Stepwise changes to a nanobody modelled against a Comamonas thioredoxin family protein

The starting design was a 121-residue nanobody (VHH) that sat against a Comamonas thioredoxin family protein through its three CDR loops and part of its framework. All structures and binding outcomes described here were computed, and none was measured.

Target sequence: MSMGTRPGTTLWQPITDCADLQTRLPSAPTALVLWGGTHCGVCQAIAPRLAAMAAEHFPQLPLLYVDCQATPAACAQYGVFTLPVLRLYVNGHSALEYARAFGVAQVQQEVAAVLARLAALED

Starting binder sequence: EVQLVESGGGLVQPGGSLRLSCAASGRTFSIYQVGWFRQAPGKGRELVASIKIDNGDTYYPDSVEGRFTISRDNAKRMVYLQMNSLRAEDTAVYYCAARVRISKYRDDAYWGQGTQVTVSS

A model of the two together, with the target as the first chain:
Amino acid sequence: MSMGTRPGTTLWQPITDCADLQTRLPSAPTALVLWGGTHCGVCQAIAPRLAAMAAEHFPQLPLLYVDCQATPAACAQYGVFTLPVLRLYVNGHSALEYARAFGVAQVQQEVAAVLARLAALED
Amino acid sequence: EVQLVESGGGLVQPGGSLRLSCAASGRTFSIYQVGWFRQAPGKGRELVASIKIDNGDTYYPDSVEGRFTISRDNAKRMVYLQMNSLRAEDTAVYYCAARVRISKYRDDAYWGQGTQVTVSS
């Protein structure tokens, strides 16, 4: 019996190299990416709340975090023009985008709807 | 297709001011957000200001808040960056970039060639 990743536990994986993000997004069926920064109070406040929501409702959804002060090239390359930005990617394409101010409940509802539509297409 | 051309860079003393211009041409009707980015030697590009074309909403990171002002003139297809109280650490190549809506699920970004700003005594 192999026990790699705990079921229902989801953590932000930091992205520190733009090339890593460029490789991972096209390869992942879905991914939730948060662009933030250490000097962004809204980013710091919402990140743990989003992670808790995703761990409960979307445990298989990868969560990627980009710090735009530490890795500014990744933010520029992906056209991040404000902070925070949250995007749901589907097969490397942005399906949902939120900027500056947004609610966790809104994100939960809209992500669930996209994932449900994707699951229906696979049937 | 969108082309962006920056102008207005140059040499300025600390405490001085410069105004950068970004001229957009091509299929500009699809541009919905414009930003100014800068790249200091040995560093990646970083955002310094952005503006939404439809409603004029602006964003500034803390490092330039109160010193830089982005503005637009939609009729002339121009976006400007007024830079005041310049410091040596503002020395960089400044790029104008535009976000273009391709479809409901896809955006692209277009970049200018950059204009040099040097803040030195």

Residues are numbered sequentially along each chain, without an antibody numbering scheme. Binder residues Gln33, Phe37, Leu47, Ser50, Ala97 and Arg99 surrounded Phe81, in a target loop. In CDR2, Tyr59 lay against target Thr82, Leu83 and Arg100, while in CDR3, Arg99 formed a salt bridge with target Glu97. Each mutant was made from, and compared with, the best design up to that point, termed the parent sequence.

The first mutant, V34M+G35I, altered CDR1 residues that only grazed target Phe81. Predicted affinity worsened sharply, and no reliable bound arrangement emerged. A branched side chain in place of glycine may have crowded the space around Phe81, although Met34 could also have contributed.

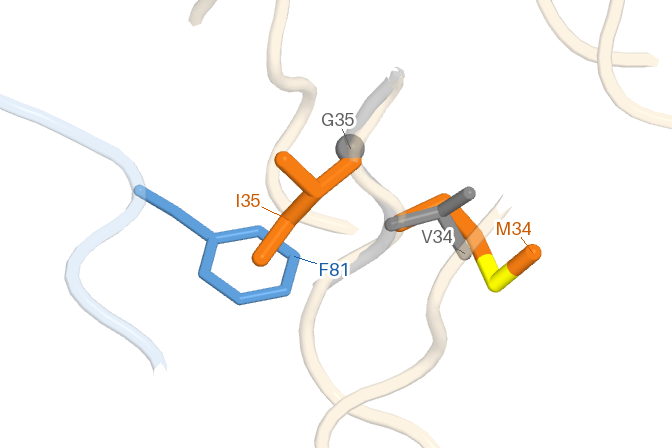
V34M+G35I laid onto the parent pose near target Phe81, with old side chains gray, new ones orange and target residues blue. Throughout, dashed lines are the polar contacts of just the one model drawn; some don't hold up in repeat predictions, and the text doesn't count them.

R99H+Y105K replaced the CDR3 arginine that touched target Phe81 and paired with Glu97, and a tyrosine resting on target Ala95. The mutant was predicted to be far inferior to the parent sequence. The binder shifted, with His99 against target Gly79 and Phe81, and Lys105 against target His93. Histidine is shorter than arginine and mostly uncharged, so loss of the salt bridge was a likely cost.

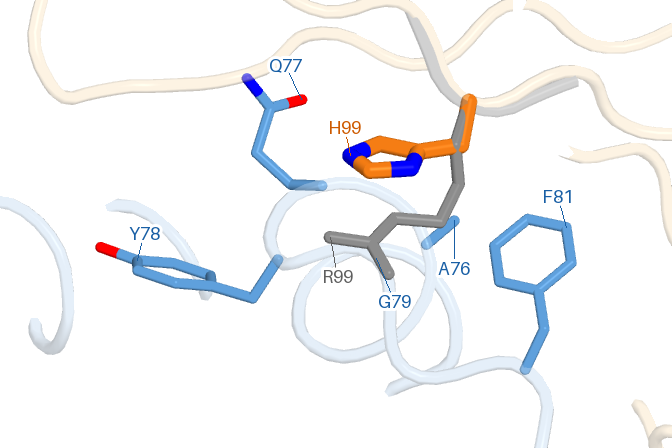
R99H near target Gly79 and Phe81, with the parent laid onto the new pose.

K52F+N55D+Y105R+R106L changed Tyr105, on target Ala95, and three CDR2 and CDR3 residues with no stable target contact. With these changes, the binder was expected to bind better, and it became the parent sequence. Phe52 packed against target Thr82 and Arg100, and both Asp55 and the existing Asp57 formed salt bridges with Arg100. Leu106 met target Tyr78 and Tyr89, while Arg105 found no lasting partner. An aromatic face and acidic groups probably suited the flat, positive head of Arg100, but no single change could be credited.

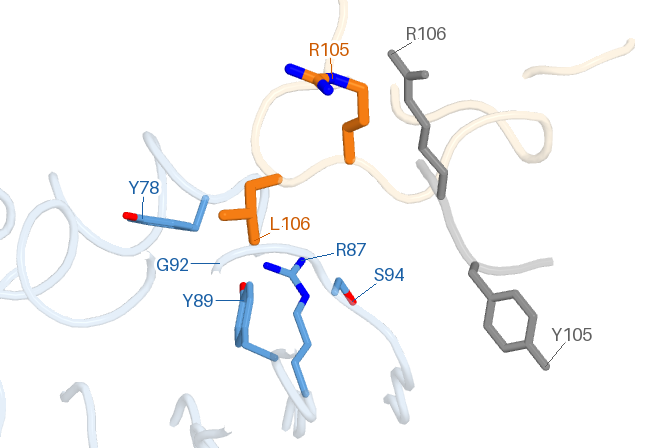
Y105R and R106L near target Tyr78 and Tyr89, with the parent laid onto the new pose.

V34T+F52K+D57K+L106T altered Val34 beside target Phe81, Phe52 and Asp57 on target Arg100, and Leu106 on the target tyrosines. Its modelled binding fell far below that of the parent sequence. Neither lysine held a target contact, Thr106 only brushed the surface, and Asp55 also lost its salt bridge. Positive charges beside Arg100 probably repelled it.

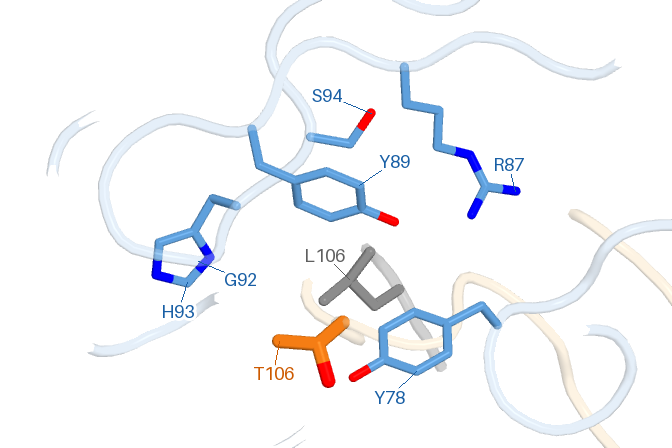
L106T near target Tyr78, Tyr89 and Gly92.

G35D+Y59F changed the glycine near target Phe81 and the tyrosine on target Thr82 and Leu83. The mutant was predicted to engage the target much less strongly than the parent sequence and had no dependable pose. Y59F removed only a hydroxyl, so a charge forced beside the Phe81 ring seemed the likelier cause.

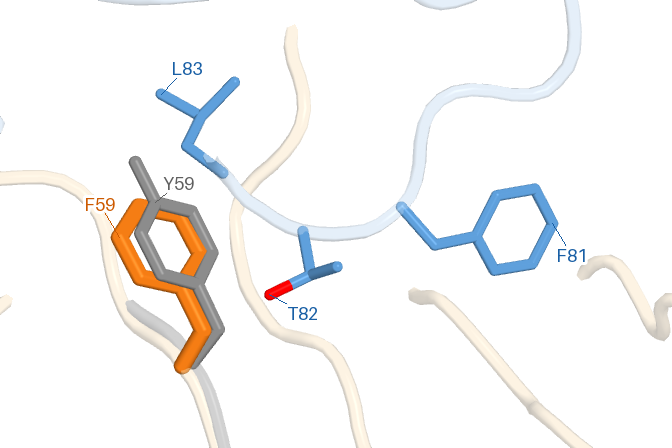
Y59F laid onto the parent pose near target Phe81, Thr82 and Leu83.

S50G+F52Y+Y59H+L106W changed Ser50, which hydrogen-bonded to the backbone of target Phe81, along with Phe52 and Tyr59 around target Thr82, and Leu106 on the target tyrosines. In predicted binding, this was a large step backward. Tyr52 and His59 kept their packing, and Tyr52 added a hydrogen bond to Thr82. However, Gly50 lost the backbone bond and Trp106 left the tyrosines, losses that may have outweighed the addition.

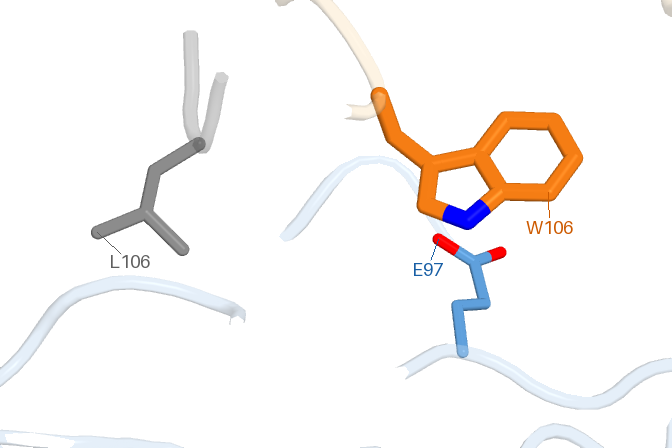
L106W near target Glu97, with the parent laid onto the new pose.

S50N+R99H replaced the binder's polar links to the target's Phe81 backbone and Glu97 side chain. Computed affinity worsened. Both new residues still packed against Phe81, but neither kept its polar link, suggesting that packing alone was a poor substitute.

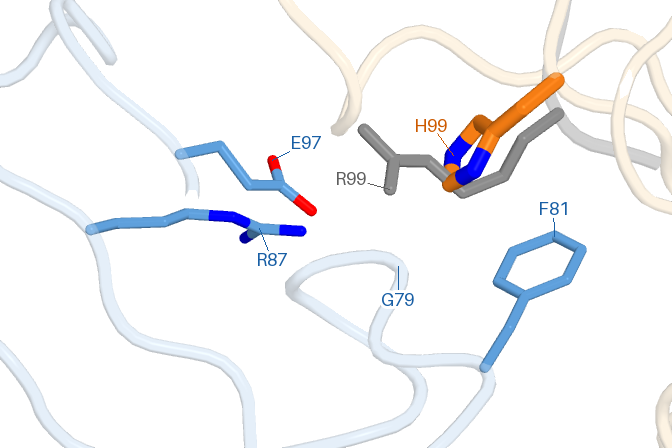
R99H near target Gly79, Phe81, Arg87 and Glu97.

D57E+Y59N lengthened an acid paired with target Arg100 and shortened the residue on target Thr82 and Leu83. The model placed this binder below the parent sequence. Glu57 preserved the salt bridge, whereas Asn59 reached Thr82 but not Leu83. The lost hydrophobic contact was the more plausible explanation.

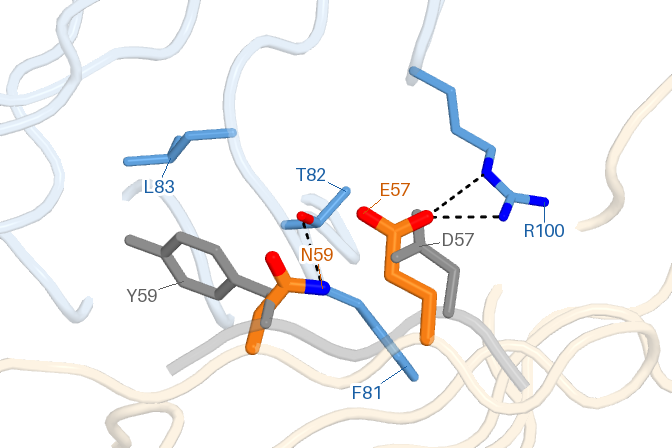
D57E+Y59N near target Thr82, Leu83 and Arg100.

Q33L+V34W+F52D+L106W altered two CDR1 residues at target Phe81, the ring on target Thr82 and Arg100, and the leucine on target Tyr78 and Tyr89. The resulting binder was expected to bind much worse. Leu33 stayed on Phe81 and Trp106 lay on target Ser94 and Glu97, but Asp52 scarcely reached Arg100 and Asp55 lost its salt bridge. Another acid apparently could not replace the aromatic packing, although the other changes may have shared the cost.

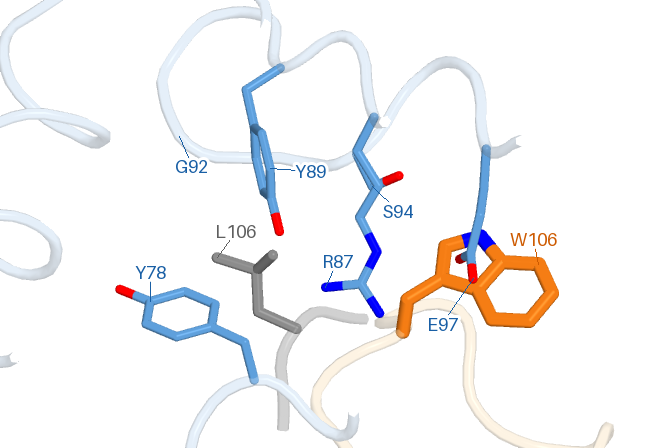
L106W near target Tyr78, Tyr89, Ser94 and Glu97.

S50F+D55W+D57G+Y59D replaced the CDR2 serine bonded to target Phe81, both acids paired with target Arg100, and the tyrosine on Thr82 and Leu83. Its predicted binding greatly underperformed that of the parent sequence, with no credible pose. Removing the acids while adding bulk at position 50 probably dismantled this side of the interface.

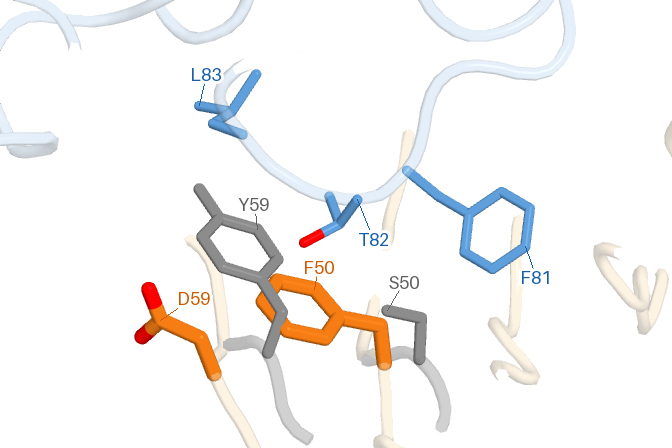
S50F and Y59D near target Phe81, Thr82 and Leu83.

D54G+S103A changed one residue each in CDR2 and CDR3, neither in regular contact with the target. The mutant was computed to engage the target more strongly and became the parent sequence. The new residues also stayed clear of the target, so contacts did not explain the gain. An effect on loop shape was possible.

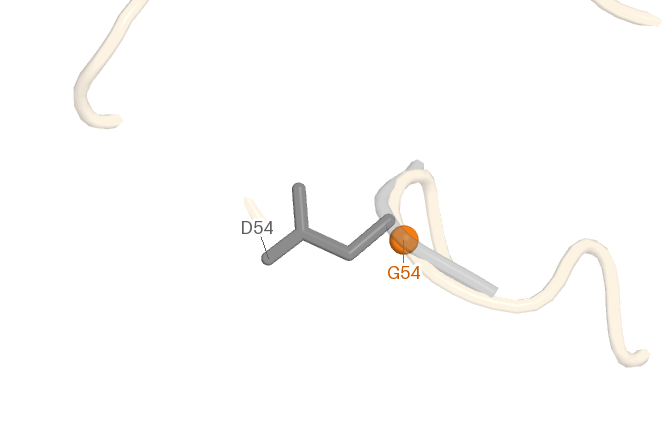
D54G, with no target residue close enough to be drawn.

D107F+A109T changed CDR3 at Asp107, which by then touched target Tyr78 and hydrogen-bonded to Tyr89, and at Ala109, on target Phe81. In predicted binding, this was an improvement, and it was carried forward as the parent sequence. Phe107 packed against target Glu97, and Thr109 remained on Phe81. Binder Arg105 now lay along the target strand at Leu96, making a backbone-to-backbone hydrogen bond with Glu97, and Lys104 formed a salt bridge with target Glu110. The two changes probably helped CDR3 settle along this strand, perhaps partly by removing an acid from the vicinity of Glu97.

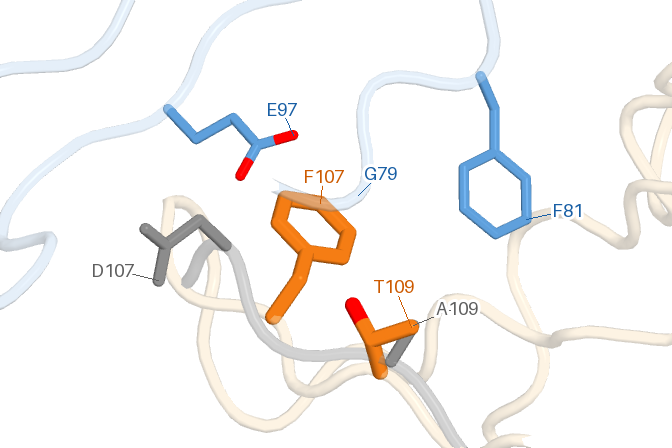
D107F+A109T near target Gly79, Phe81 and Glu97, with the parent laid onto the new pose.

Q33R+D57Y replaced the glutamine on target Phe81 and an aspartate paired with target Arg100. Modelled affinity dropped steeply. Arg33 kept the Phe81 contact and gained a salt bridge with Glu97, while Tyr57 merely packed on Arg100. The new charge pair may not have repaid the lost one, or Arg33 may have competed with neighbouring binder Arg99.

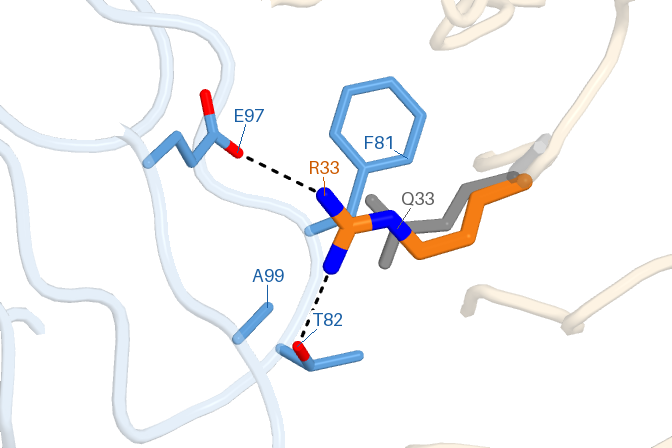
Q33R near target Phe81, Thr82, Glu97 and Ala99.

Q33N+R99T shortened two residues flanking target Phe81, the second also paired with Glu97. The binder was predicted to be much inferior to the parent sequence and could not be placed with confidence. The shorter side chains presumably left Phe81 less enclosed and Glu97 out of reach.

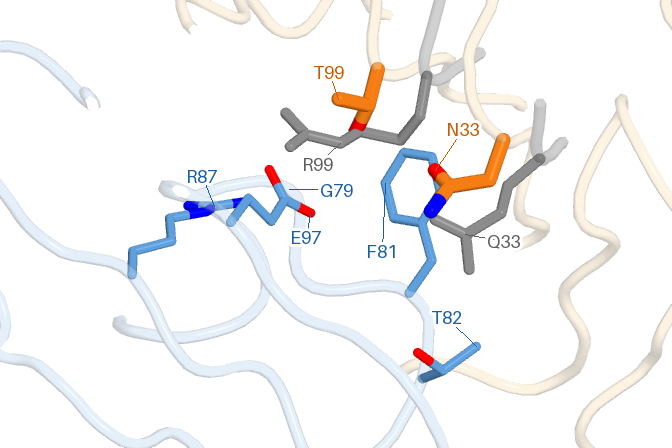
Q33N+R99T near target Phe81, Arg87 and Glu97.

S30G+Y32D altered CDR1 at Ser30, which had no persistent target contact, and Tyr32, which grazed target Ala99. The mutant was expected to bind about as well as the parent sequence, which was retained. Neither new residue engaged the target, consistent with these positions lying at the margin of the site.

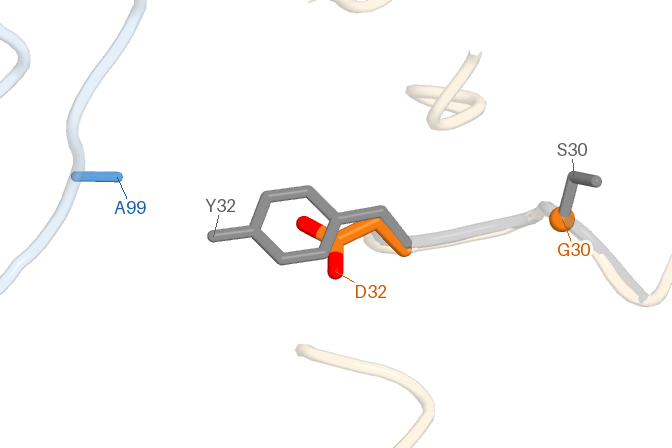
S30G+Y32D near target Ala99.

Y59D+R105S replaced the tyrosine on target Thr82 and Leu83, and Arg105, which now packed on target Leu96 and Tyr98, hydrogen-bonded to Gln106 and paired with Glu110. Computed binding fell well short of the parent sequence. Asp59 hydrogen-bonded to Thr82 but lost Leu83. Ser105 kept Leu96 and the backbone bond to Glu97 but lost the other partners. Both side chains were probably too short to fill their sites.

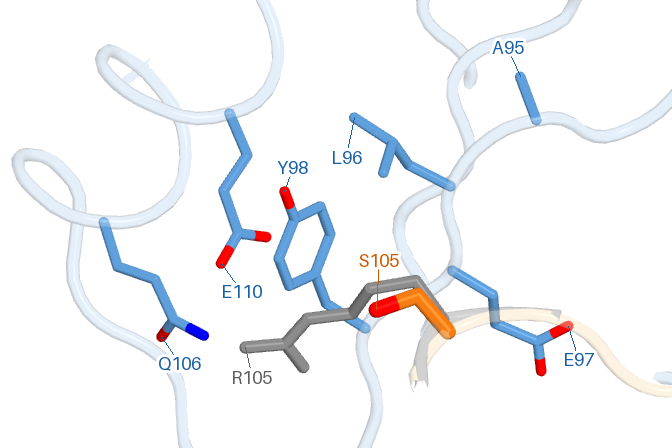
R105S near target Leu96, Glu97, Tyr98, Gln106 and Glu110.

F52V+R105N changed the ring on target Thr82 and Arg100, and the arginine spanning the target strand and helix. The mutant was predicted to engage the target far less strongly than the parent sequence. Val52 lost steady contact, Asn105 kept only Leu96, and the salt bridges of binder Asp55 and Lys104 disappeared. The larger side chains may therefore have also positioned their neighbours.

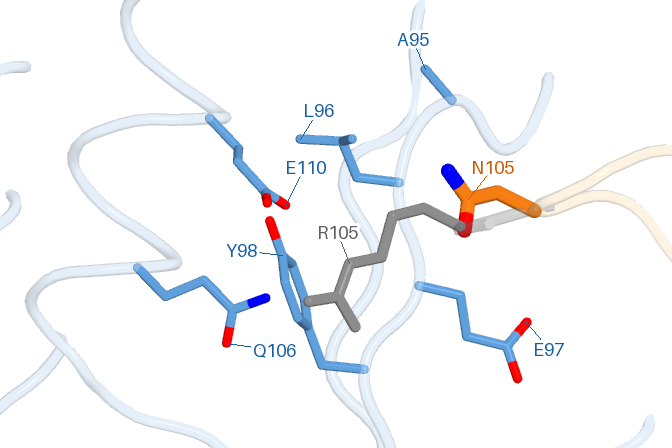
R105N near target Leu96, Glu97, Tyr98, Gln106 and Glu110.

The best design overall carried K52F+D54G+N55D+S103A+Y105R+R106L+D107F+A109T. It had a confidently modelled interface and was predicted to bind far better than the starting design.

Final binder sequence: EVQLVESGGGLVQPGGSLRLSCAASGRTFSIYQVGWFRQAPGKGRELVASIFIGDGDTYYPDSVEGRFTISRDNAKRMVYLQMNSLRAEDTAVYYCAARVRIAKRLFDTYWGQGTQVTVSS

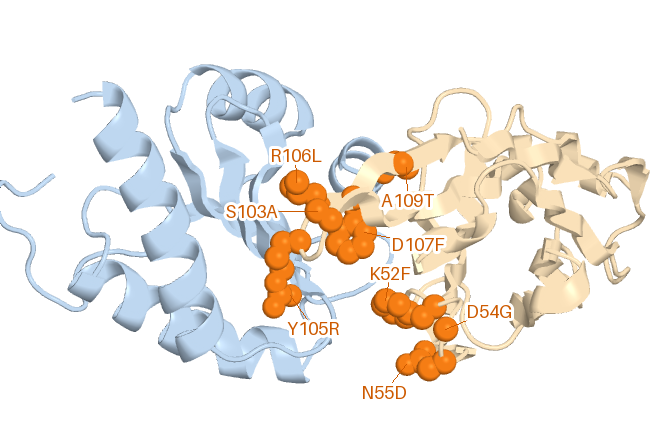
The final complex, with the target pale blue, the binder pale orange and side chains that differ from the start as orange spheres.

Because changes always came in groups, the preferences at single positions remained inferences. The predictions favored enclosing target Phe81 with binder Gln33, Phe37, Leu47, Ala97, Arg99 and Thr109, with a small hydrogen-bonding serine at position 50 and no side chain at 35. Around target Arg100, they favored phenylalanine at binder position 52 and acids at 55 and 57, with tyrosine at 59 covering target Thr82 and Leu83. In CDR3, they favored long, positive side chains, with Arg99 reaching target Glu97 and Lys104 and Arg105 reaching target Glu110, while hydrophobic Leu106 and Phe107 lay along the target strand. Binder positions 30 and 32 appeared tolerant. The predictions argued against bulk or charge at position 35, lysines facing Arg100, loss of the hydrogen bond from Ser50, and smaller side chains at 52, 59, 99 or, once CDR3 lay along the strand, 105.